# Shaping an antibody to a Pyrobaculum RNA-binding protein

One arginine, on a loop it shared with three tyrosines, met both chains of the starting antibody. It belonged to the target, an RNA-binding domain-containing protein from Pyrobaculum.

Target sequence: MRVEAVVEVRLTEDKNKVLKALENVFTPTSIEERRGDTGVVLVATCDGSECLEKMRGAIWRQGIQDAARGVISRGIVGEDTVVFSINKQAAYVGVVSFVTEPGESPLGPITFTVRTRDVRQFLDWLAPRTYRGKVYYQAPPPD

Starting antibody Fv: VH: EVQLVQSGAEVKKPGASVKVSCKASGFTITLFPLHWVRQRPGQGLEWIGWINSKNDGKMFDPKFQGKARITVDASISTAYLELSRLRSDDTAVYYCSRIYDGYWGQGTLVTVSS VL: AVVMTQTPLSLPVTLGQPASISCKSSQSPPESDGLSELNWFQQRPGQSPKRLIYLISVRASGVPDRFSGSGSGTDFTLKISRVEAEDLGVYYCWQDHDFRITFGQGTKLEIK

Structure prediction before any mutation:
């Protein structure tokens, strides 16, 4: 499993606060800065399911597994890729809040691209379905 | 290697009960919901139910409610399907499965005849 | 109760030609289950079912490129671009609705 997180640092934002937001939900092994016309773009990468353990923990503490599954599954691309976005201001306080519409996050979202051999296992690991308040299936971490 | 190995064929009379076993290897049986499915001669697949033995979650198709019982003995990594009050139309091959991952037992033929 | 209807129930084919199987569900799955959990099994004669397609269009490991799944809502299709002898058998669509599994009746793919 390989994960890429992309987030813009707007001219009005503190880069250290955007990094904190990212690191509250993701564990990168590499962060690259790219310059654009209007600010800096952070491109963070990591291999393995441990990259998203913080996000998983937040989803489970918030009790939003079913809602998260609904959003994330809409981001499935092809056979091996999932793309989804979260609000970076919520992430700064350790809260996962999904961005599902263009312009919903005026300062830009954190966008995750996940490559995995088994998208179903990824969904069942990160955001499993619940049955009468219990997890139906607690999948093992994907590769 | 993930495997599901089922007990051998059974011949029963109407009104009897049968208990089919399904031994899991290559994975921890309590971590995965286990489904039971049957296939009557020349017919399609019929879902019976599932068990999550970690949290005692169970669900059955309504036509098997009260007729089928699903249990797990985690100490020997074995699931069981018990059918009661057998009728001739219960004659089928019975499968255990990790259905979403595509792991199936070899099937157990249960024949109900007088 | 959810009903899944496959058409045709019997599909005679010539090897090397395409094949198409329709599956219609009487209900859409709840949004909280994800997009749709429409799946296809292949069952060769005398064998247990095998996973073929999951999540509408994702091929299972080892499934050849000639198989493709598509659809949305309640209408789904399995296509084989060029039928080979090893593809003969019965194909089942199936879906999970609120933790209950429903199978289609099966479509028997056989030589014309």
């Amino acid at each position: 499993m390989r994960v890429e997180a992309v987030v813009e640092v707007r001219l009005t934002e503190d880069k250290n606060k955007v990094l904190k937001a990212l690191e509250n939900v993701f564990t990168p092994t590499s962060i690259e800065e790219r310059r654009g016309d209007t600010g800096v773009v952070l491109v963070a990468t990591c291999d393995g399911s441990e990259c998203l353990e913080k996000m998983r923990g937040a989803i489970w503490r918030q009790g939003i597994q079913d809602a998260a599954r609904g959003v994330i599954s809409r981001g499935i691309v092809g056979e091996d890729t999932v793309v989804f976005s979260i609000n970076k201001q919520a992430a700064y306080v350790g809260v996962v809040s999904f961005v599902t519409e263009p312009g919903e996050s005026p300062l830009g979202p954190i966008t995750f691209t996940v490559r995995t051999r088994d998208v179903r296992q990824f969904l069942d690991w990160l955001a499993p379905r619940t049955y009468r308040g219990k997890v139906y299936y607690q999948a093992p971490p994907p590769d | 290697e993930v495997q599901l190995v089922q007990s051998g064929a059974e011949v029963k009379k109407p009104g009897a009960s049968v208990k089919v076993s399904c031994k899991a290897s290559g994975f921890t049986i309590t971590l995965f919901p286990l489904h039971w499915v049957r296939q009557r001669p020349g017919q399609g697949l019929e879902w019976i139910g599932w068990i999550n033995s970690k949290n005692d979650g169970k669900m059955f198709d309504p036509k098997f409610q009260g007729k089928a019982r699903i249990t797990v003995d985690a100490s020997i990594s074995t699931a069981y399907l018990e059918l009661s009050r057998l009728r001739s139309d219960d004659t089928a091959v019975y499968y255990c499965s990790r259905i979403y991952d595509g792991y199936w037992g070899q099937g157990t033929l249960v024949t109900v005849s007088s | 109760a959810v009903v899944m209807t496959q058409t045709p129930l019997s599909l005679p084919v010539t090897l090397g030609q395409p094949a198409s199987i329709s599956c219609k569900s009487s209900q859409s799955p709840p949004e909280s289950d994800g997009l749709s959990e429409l799946n296809w099994f292949q069952q060769r004669p005398g064998q247990s079912p095998k996973r073929l397609i999951y999540l509408i269009s994702v091929r299972a490991s080892g499934v050849p490129d000639r198989f493709s799944g598509s659809g949305s809502g309640t209408d789904f299709t399995l296509k084989i671009s060029r039928v080979e002898a090893e593809d003969l058998g019965v194909y089942y669509c199936w879906q999970d609705h609120d933790f209950r599994i429903t199978f289609g009746q099966g479509t028997k793919l056989e030589i014309k």

All structures and changes in binding described here were computed, not measured at the bench. Numbering is sequential along each chain. Antibody residues are labelled heavy or light, and all others are the target's.

That arginine, Arg129, began in salt bridges with light Asp33 and light Asp96. The heavy chain covered much of the neighboring stretch, including Tyr131, Tyr136 and Tyr137, while the light chain reached helices bearing Arg69, Arg74 and Arg120. Each mutant was built on, and compared with, the best design so far, called the current lead.

## 1. Heavy Y100F/light E37K/light D96S

Heavy Tyr100 in CDR-H3 hydrogen-bonded to Arg129 and lay against Arg120 and Tyr136. Light Glu37 in CDR-L1 formed a salt bridge with Arg120, as did light Asp96 in CDR-L3 with Arg129.

The mutant was predicted to bind far more weakly than the starting design, and no reliable complex emerged. Removing two acids and adding a lysine beside arginines probably turned attraction into repulsion, though no single substitution could be blamed.

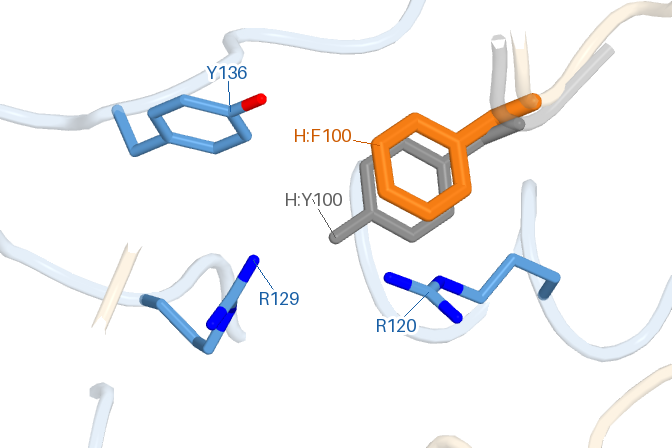
Heavy Y100F overlaid on the earlier pose near Arg120, Arg129 and Tyr136, with the old side chain gray, the new one orange and target residues blue. Throughout, dashed lines are the polar contacts of just the one model drawn; the description keeps to bonds found in a majority of the models.

## 2. Light D33Y

Light Asp33 in CDR-L1 paired its charge with Arg129 and made a backbone hydrogen bond to Arg69.

Tyrosine was expected to help, and this mutant became the current lead. Light Tyr33 still rested on Arg129, while its backbone bonded to Ser73. Across the interface, heavy Leu31 and heavy Phe32 picked up Gln138. The gain may have come from this broader fit, which apparently outweighed the lost salt bridge.

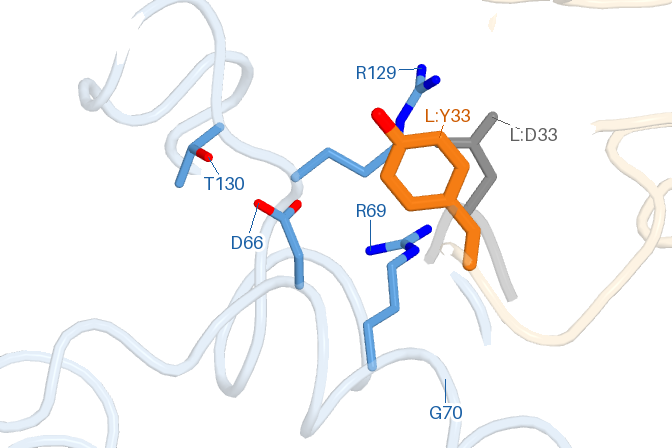
Light D33Y with target Asp66, Arg69, Gly70, Arg129 and Thr130.

## 3. Heavy W50L/heavy N55W/light E37W

In CDR-H2, heavy Trp50 lay against Tyr131 and Tyr136, while heavy Asn55 touched Lys134 and bonded to the Val135 backbone. Light Glu37 bridged Arg69 and Arg120.

Predicted affinity decreased sharply, and the antibody could not be placed with confidence. Lost aromatic packing, lost salt bridges and crowding by the new tryptophans were all plausible causes.

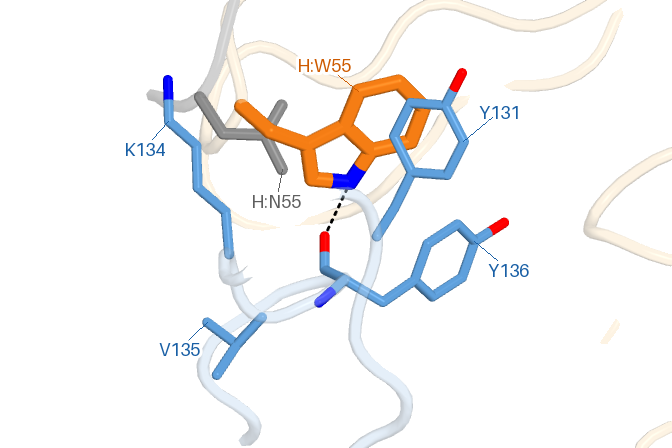
Heavy N55W with target Tyr131, Lys134, Val135 and Tyr136.

## 4. Heavy Y100F

This substitution removed only the hydroxyl of heavy Tyr100, a residue that hydrogen-bonded to Arg129 and Tyr136 in the current lead.

The mutant was inferior by the score. Phenylalanine sat against Arg120 and Tyr136 but made neither hydrogen bond, and the Gln138 contacts disappeared. Ring packing apparently could not replace those polar links.

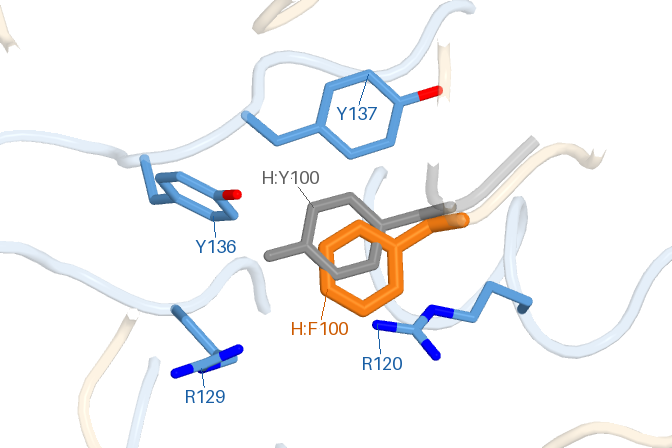
Heavy Y100F with target Arg120, Arg129, Tyr136 and Tyr137.

## 5. Light E37Y

Light Glu37, which held salt bridges to Arg69 and Arg120, was exchanged for a neutral aromatic residue.

The change was predicted to diminish binding. Tyrosine found no lasting partner on the target, and the heavy chain again let go of Gln138. A negative charge probably suited the space between these arginines better than a ring did.

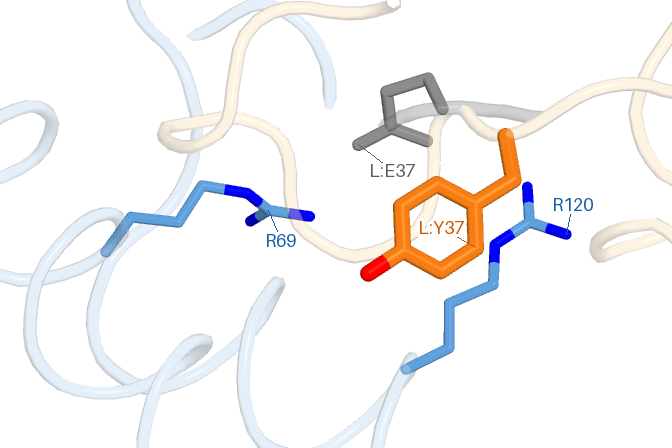
Light E37Y with target Arg69 and Arg120.

## 6. Heavy Y100F/heavy D101E/light L55H

Heavy Tyr100 bonded to Arg129 and Tyr136. Its neighbor, heavy Asp101, bonded to Tyr137 but sat near the like charge of Asp124. Light Leu55 in CDR-L2 only grazed Ile76, Arg120 and Leu123.

Together the substitutions were expected to hurt badly. Heavy Glu101 kept the Tyr137 bond, but heavy Phe100 touched only Arg120, and light His55 made no consistent contact. The drop exceeded that of heavy Y100F alone, suggesting a further cost from one or both of its companions.

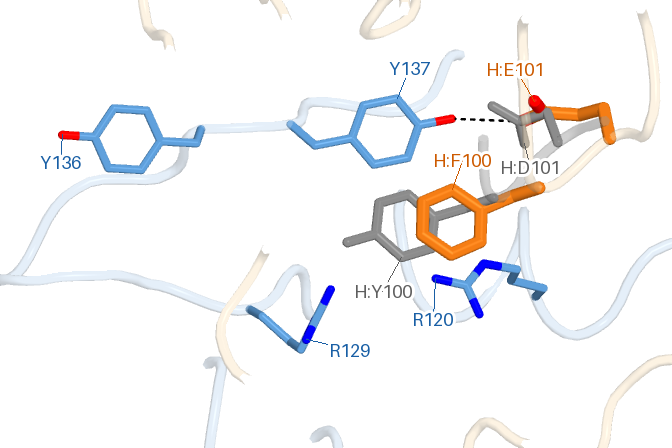
Heavy Y100F/heavy D101E with target Arg120, Arg129, Tyr136 and Tyr137.

## 7. Heavy N52Q/light L35V

Heavy Asn52 in CDR-H2 hydrogen-bonded to the Tyr136 backbone, and light Leu35 in CDR-L1 leaned on Ser73.

This mutant was predicted to bind more tightly, and both substitutions were carried forward. Heavy Gln52 merely brushed Val135 and Tyr136, but light Val35 reached Arg74 as well as Ser73. Light Glu31 gained a backbone bond to Arg74, and heavy Asp101 settled against Tyr137. The smaller valine may have let its loop approach the helix, although neither substitution was tested alone.

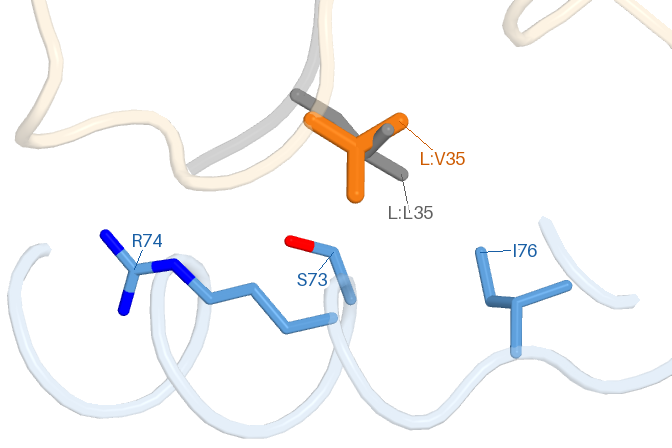
Light L35V with target Ser73, Arg74 and Ile76.

## 8. Light S32K

Light Ser32 in CDR-L1 made only glancing contact with Asp66 and Gly70.

Predicted affinity was essentially unchanged, so the current lead stayed. Lysine skimmed the same residues and formed no salt bridge with Asp66. The position was probably too peripheral for the added charge to matter.

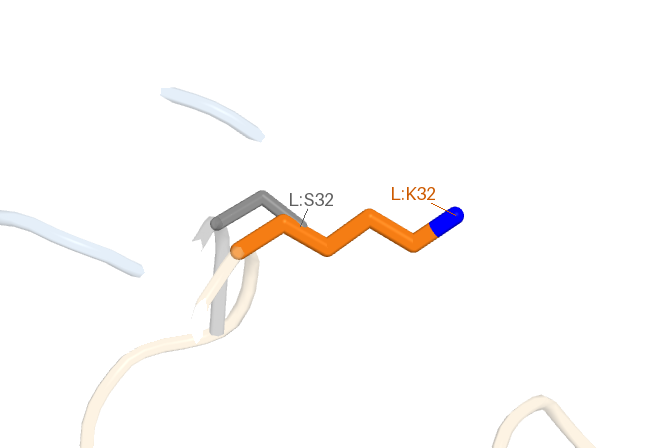
Light S32K, with no target residue close enough to be drawn.

## 9. Heavy N55L/light F99G

Heavy Asn55 contacted Lys134 and the Val135 backbone. Light Phe99 in CDR-L3 nestled among Arg129, Tyr131 and Tyr136.

The pair was far inferior by the score and gave no trustworthy binding arrangement. Leucine lacked asparagine's hydrogen-bonding amide, and glycine removed an entire ring. From this mutant alone, either loss could have been responsible.

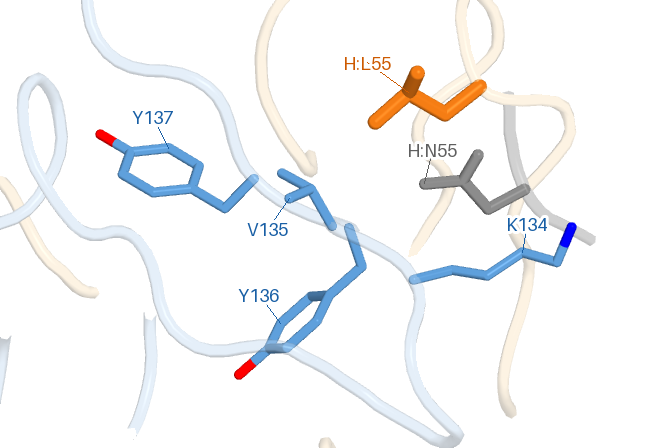
Heavy N55L with target Lys134, Val135, Tyr136 and Tyr137.

## 10. Light F99G

Here glycine alone replaced light Phe99, the ring lying against Arg129, Tyr131 and Tyr136.

Predicted affinity decreased steeply. Glycine scarcely reached Tyr136, and heavy Pro33 lost its contact with that tyrosine too. A new salt bridge from light Glu37 to Arg129 did not make up the difference. The ring likely provided a surface that supported the target loop.

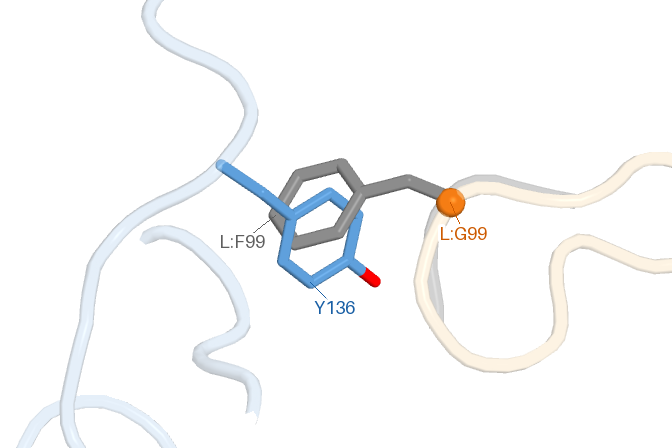
Light F99G near target Tyr136, with the old binder overlaid on the new pose.

## 11. Heavy Y100F/light Y33D/light E37Y

Heavy Tyr100 bonded to Arg129 and Tyr136 and also touched Arg120 and Tyr137. Light Tyr33 contacted Arg129 and Ser73, and light Glu37 paired with Arg69 and Arg120.

The combination was predicted to bind more weakly. Heavy Phe100 lost the hydrogen bonds. Light Asp33 formed a salt bridge with Arg69 but sat close to the acidic Asp66, while light Tyr37 bonded to Arg69 and rested on Arg129. Each new residue had been the poorer option in an earlier single comparison, so the cost may have been shared.

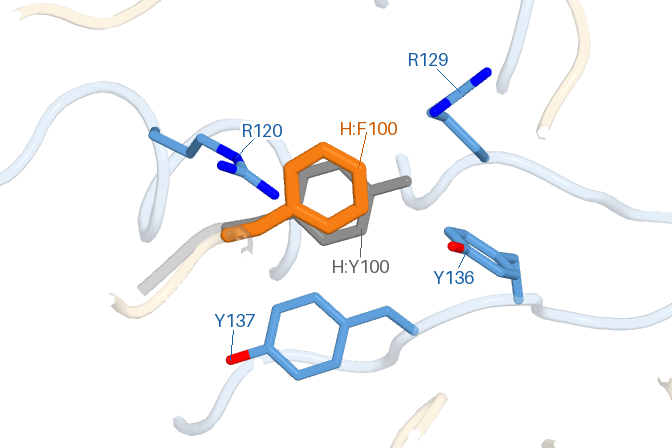
Heavy Y100F beside target Arg120, Arg129, Tyr136 and Tyr137.

## 12. Heavy N55L/light P29L/light R59K

Heavy Asn55 touched Lys134 and bonded to the Val135 backbone. Light Pro29 in CDR-L1 had no regular contact with the target, and light Arg59 in CDR-L2 held Glu79 through a salt bridge, packing and a backbone bond.

These substitutions were predicted to boost binding, and all three entered the current lead. Heavy Leu55 lay against Lys134 and Tyr136, with a backbone bond to Lys134. Light Lys59 kept the salt bridge, and light Leu29 stayed off the target. Heavy Gln52 gained a bond to the Tyr136 backbone, although heavy His35 lost its bond to that residue and heavy Leu31 released Gln138.

Leucine's nonpolar packing may have contributed, but its share was not isolated. Its presence here did suggest that glycine had been the main problem in mutant 9.

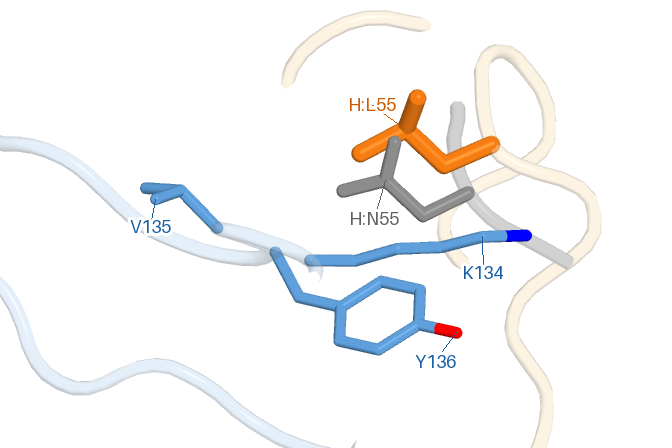
Heavy N55L with target Lys134, Val135 and Tyr136.

## 13. Light Y33K/light F99G

Light Tyr33 now rested on Asp66 and Arg129 and shared a backbone hydrogen bond with Gly70. Light Phe99 pressed against Arg129 and Tyr131.

Replacing both rings was expected to hurt severely, and no dependable complex was found. Light F99G had been very costly alone, so the lysine's role remained unclear, though nearby arginines could have repelled it.

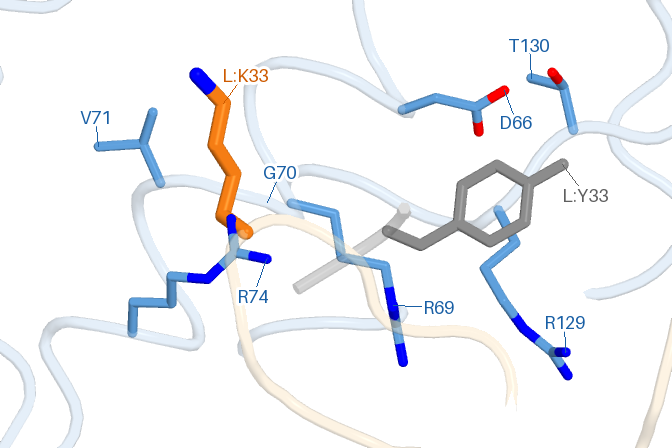
Light Y33K overlaid on the earlier pose, with target residues including Asp66, Arg69, Arg74 and Arg129.

## 14. Heavy D101S

Heavy Asp101 in CDR-H3 both touched and hydrogen-bonded to Tyr137.

With serine there, the antibody was predicted to bind much more weakly. The shorter side chain hardly reached Tyr137, and the antibody shifted on the target. Heavy Gln52 and heavy Leu55 lost their hydrogen bonds to the loop, while light Tyr33 left Arg129 and gained Ala67, Gly70 and Arg74. The aspartate may have helped fix the orientation of the whole interface.

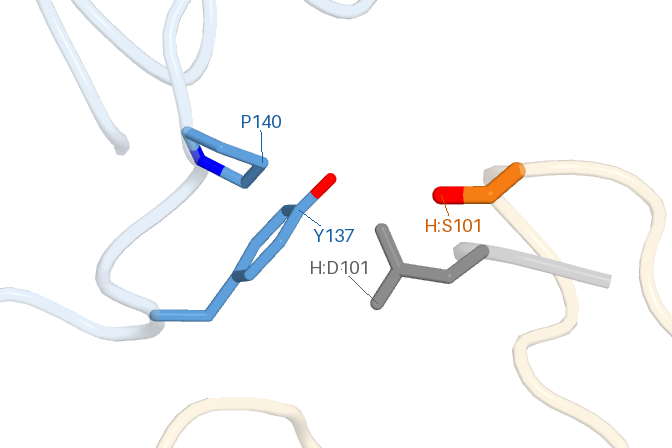
Heavy D101S with target Tyr137 and Pro140.

## 15. Light Y33F

This substitution took the hydroxyl off light Tyr33, which lay against Asp66 and Arg129 and bonded through its backbone to Gly70.

It was predicted to diminish binding greatly. Phenylalanine kept only Asp66, and light Glu37 also lost its hold on Arg129. A ring alone was evidently not enough. The hydroxyl may have suited these charged surroundings, but it had no identified hydrogen bond, so the contacts did not fully explain so large a drop.

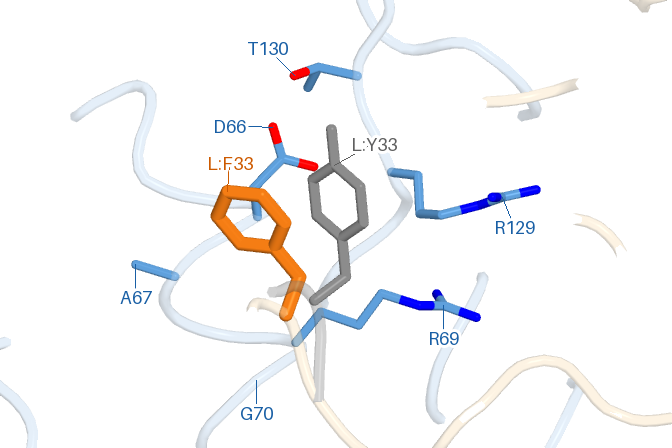
Light Y33F with target residues including Asp66, Arg69, Gly70 and Arg129.

## What this target wants from a binder

Mutant 12 was the best design, with a confidently modelled interface and predicted binding far better than at the start. It carried heavy N52Q/N55L and light P29L/D33Y/L35V/R59K.

Final sequence: VH: EVQLVQSGAEVKKPGASVKVSCKASGFTITLFPLHWVRQRPGQGLEWIGWIQSKLDGKMFDPKFQGKARITVDASISTAYLELSRLRSDDTAVYYCSRIYDGYWGQGTLVTVSS VL: AVVMTQTPLSLPVTLGQPASISCKSSQSLPESYGVSELNWFQQRPGQSPKRLIYLISVKASGVPDRFSGSGSGTDFTLKISRVEAEDLGVYYCWQDHDFRITFGQGTKLEIK

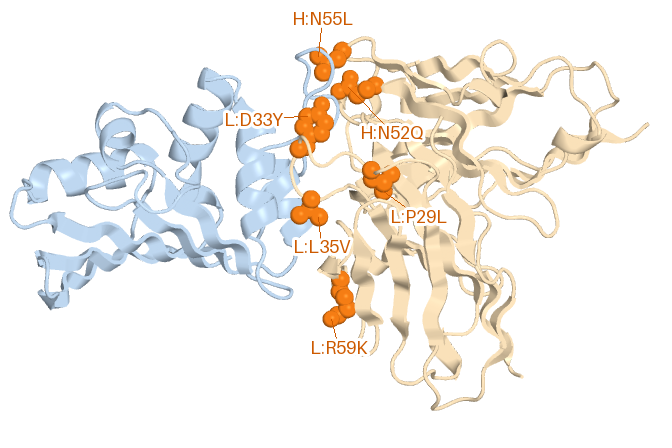
The whole final complex, with the target pale blue, the binder pale orange and side chains that differ from the start as orange spheres.

Around the target's arginines, the predictions favored acids combined with aromatic rings. Light Glu37 bridged Arg69, Arg120 and Arg129, while light Tyr33 and light Phe99 both rested on Arg129. Light Asp96 also paired with that arginine, though it was never changed alone. Farther out, a basic residue at light 59 matched Glu79.

Along the tyrosine-rich loop, they favored tyrosine at heavy 100 and aspartate at heavy 101, both of which ended against Tyr137. Heavy Trp50, heavy Gln52 and heavy Leu55 covered Tyr136, and the compact light Val35 met Ser73 on the helix, but these preferences rested only on combined substitutions.

The predictions argued against replacing the acid at light 37, shrinking light Phe99 or heavy Asp101, and treating phenylalanine as a stand-in for tyrosine at light 33 or heavy 100.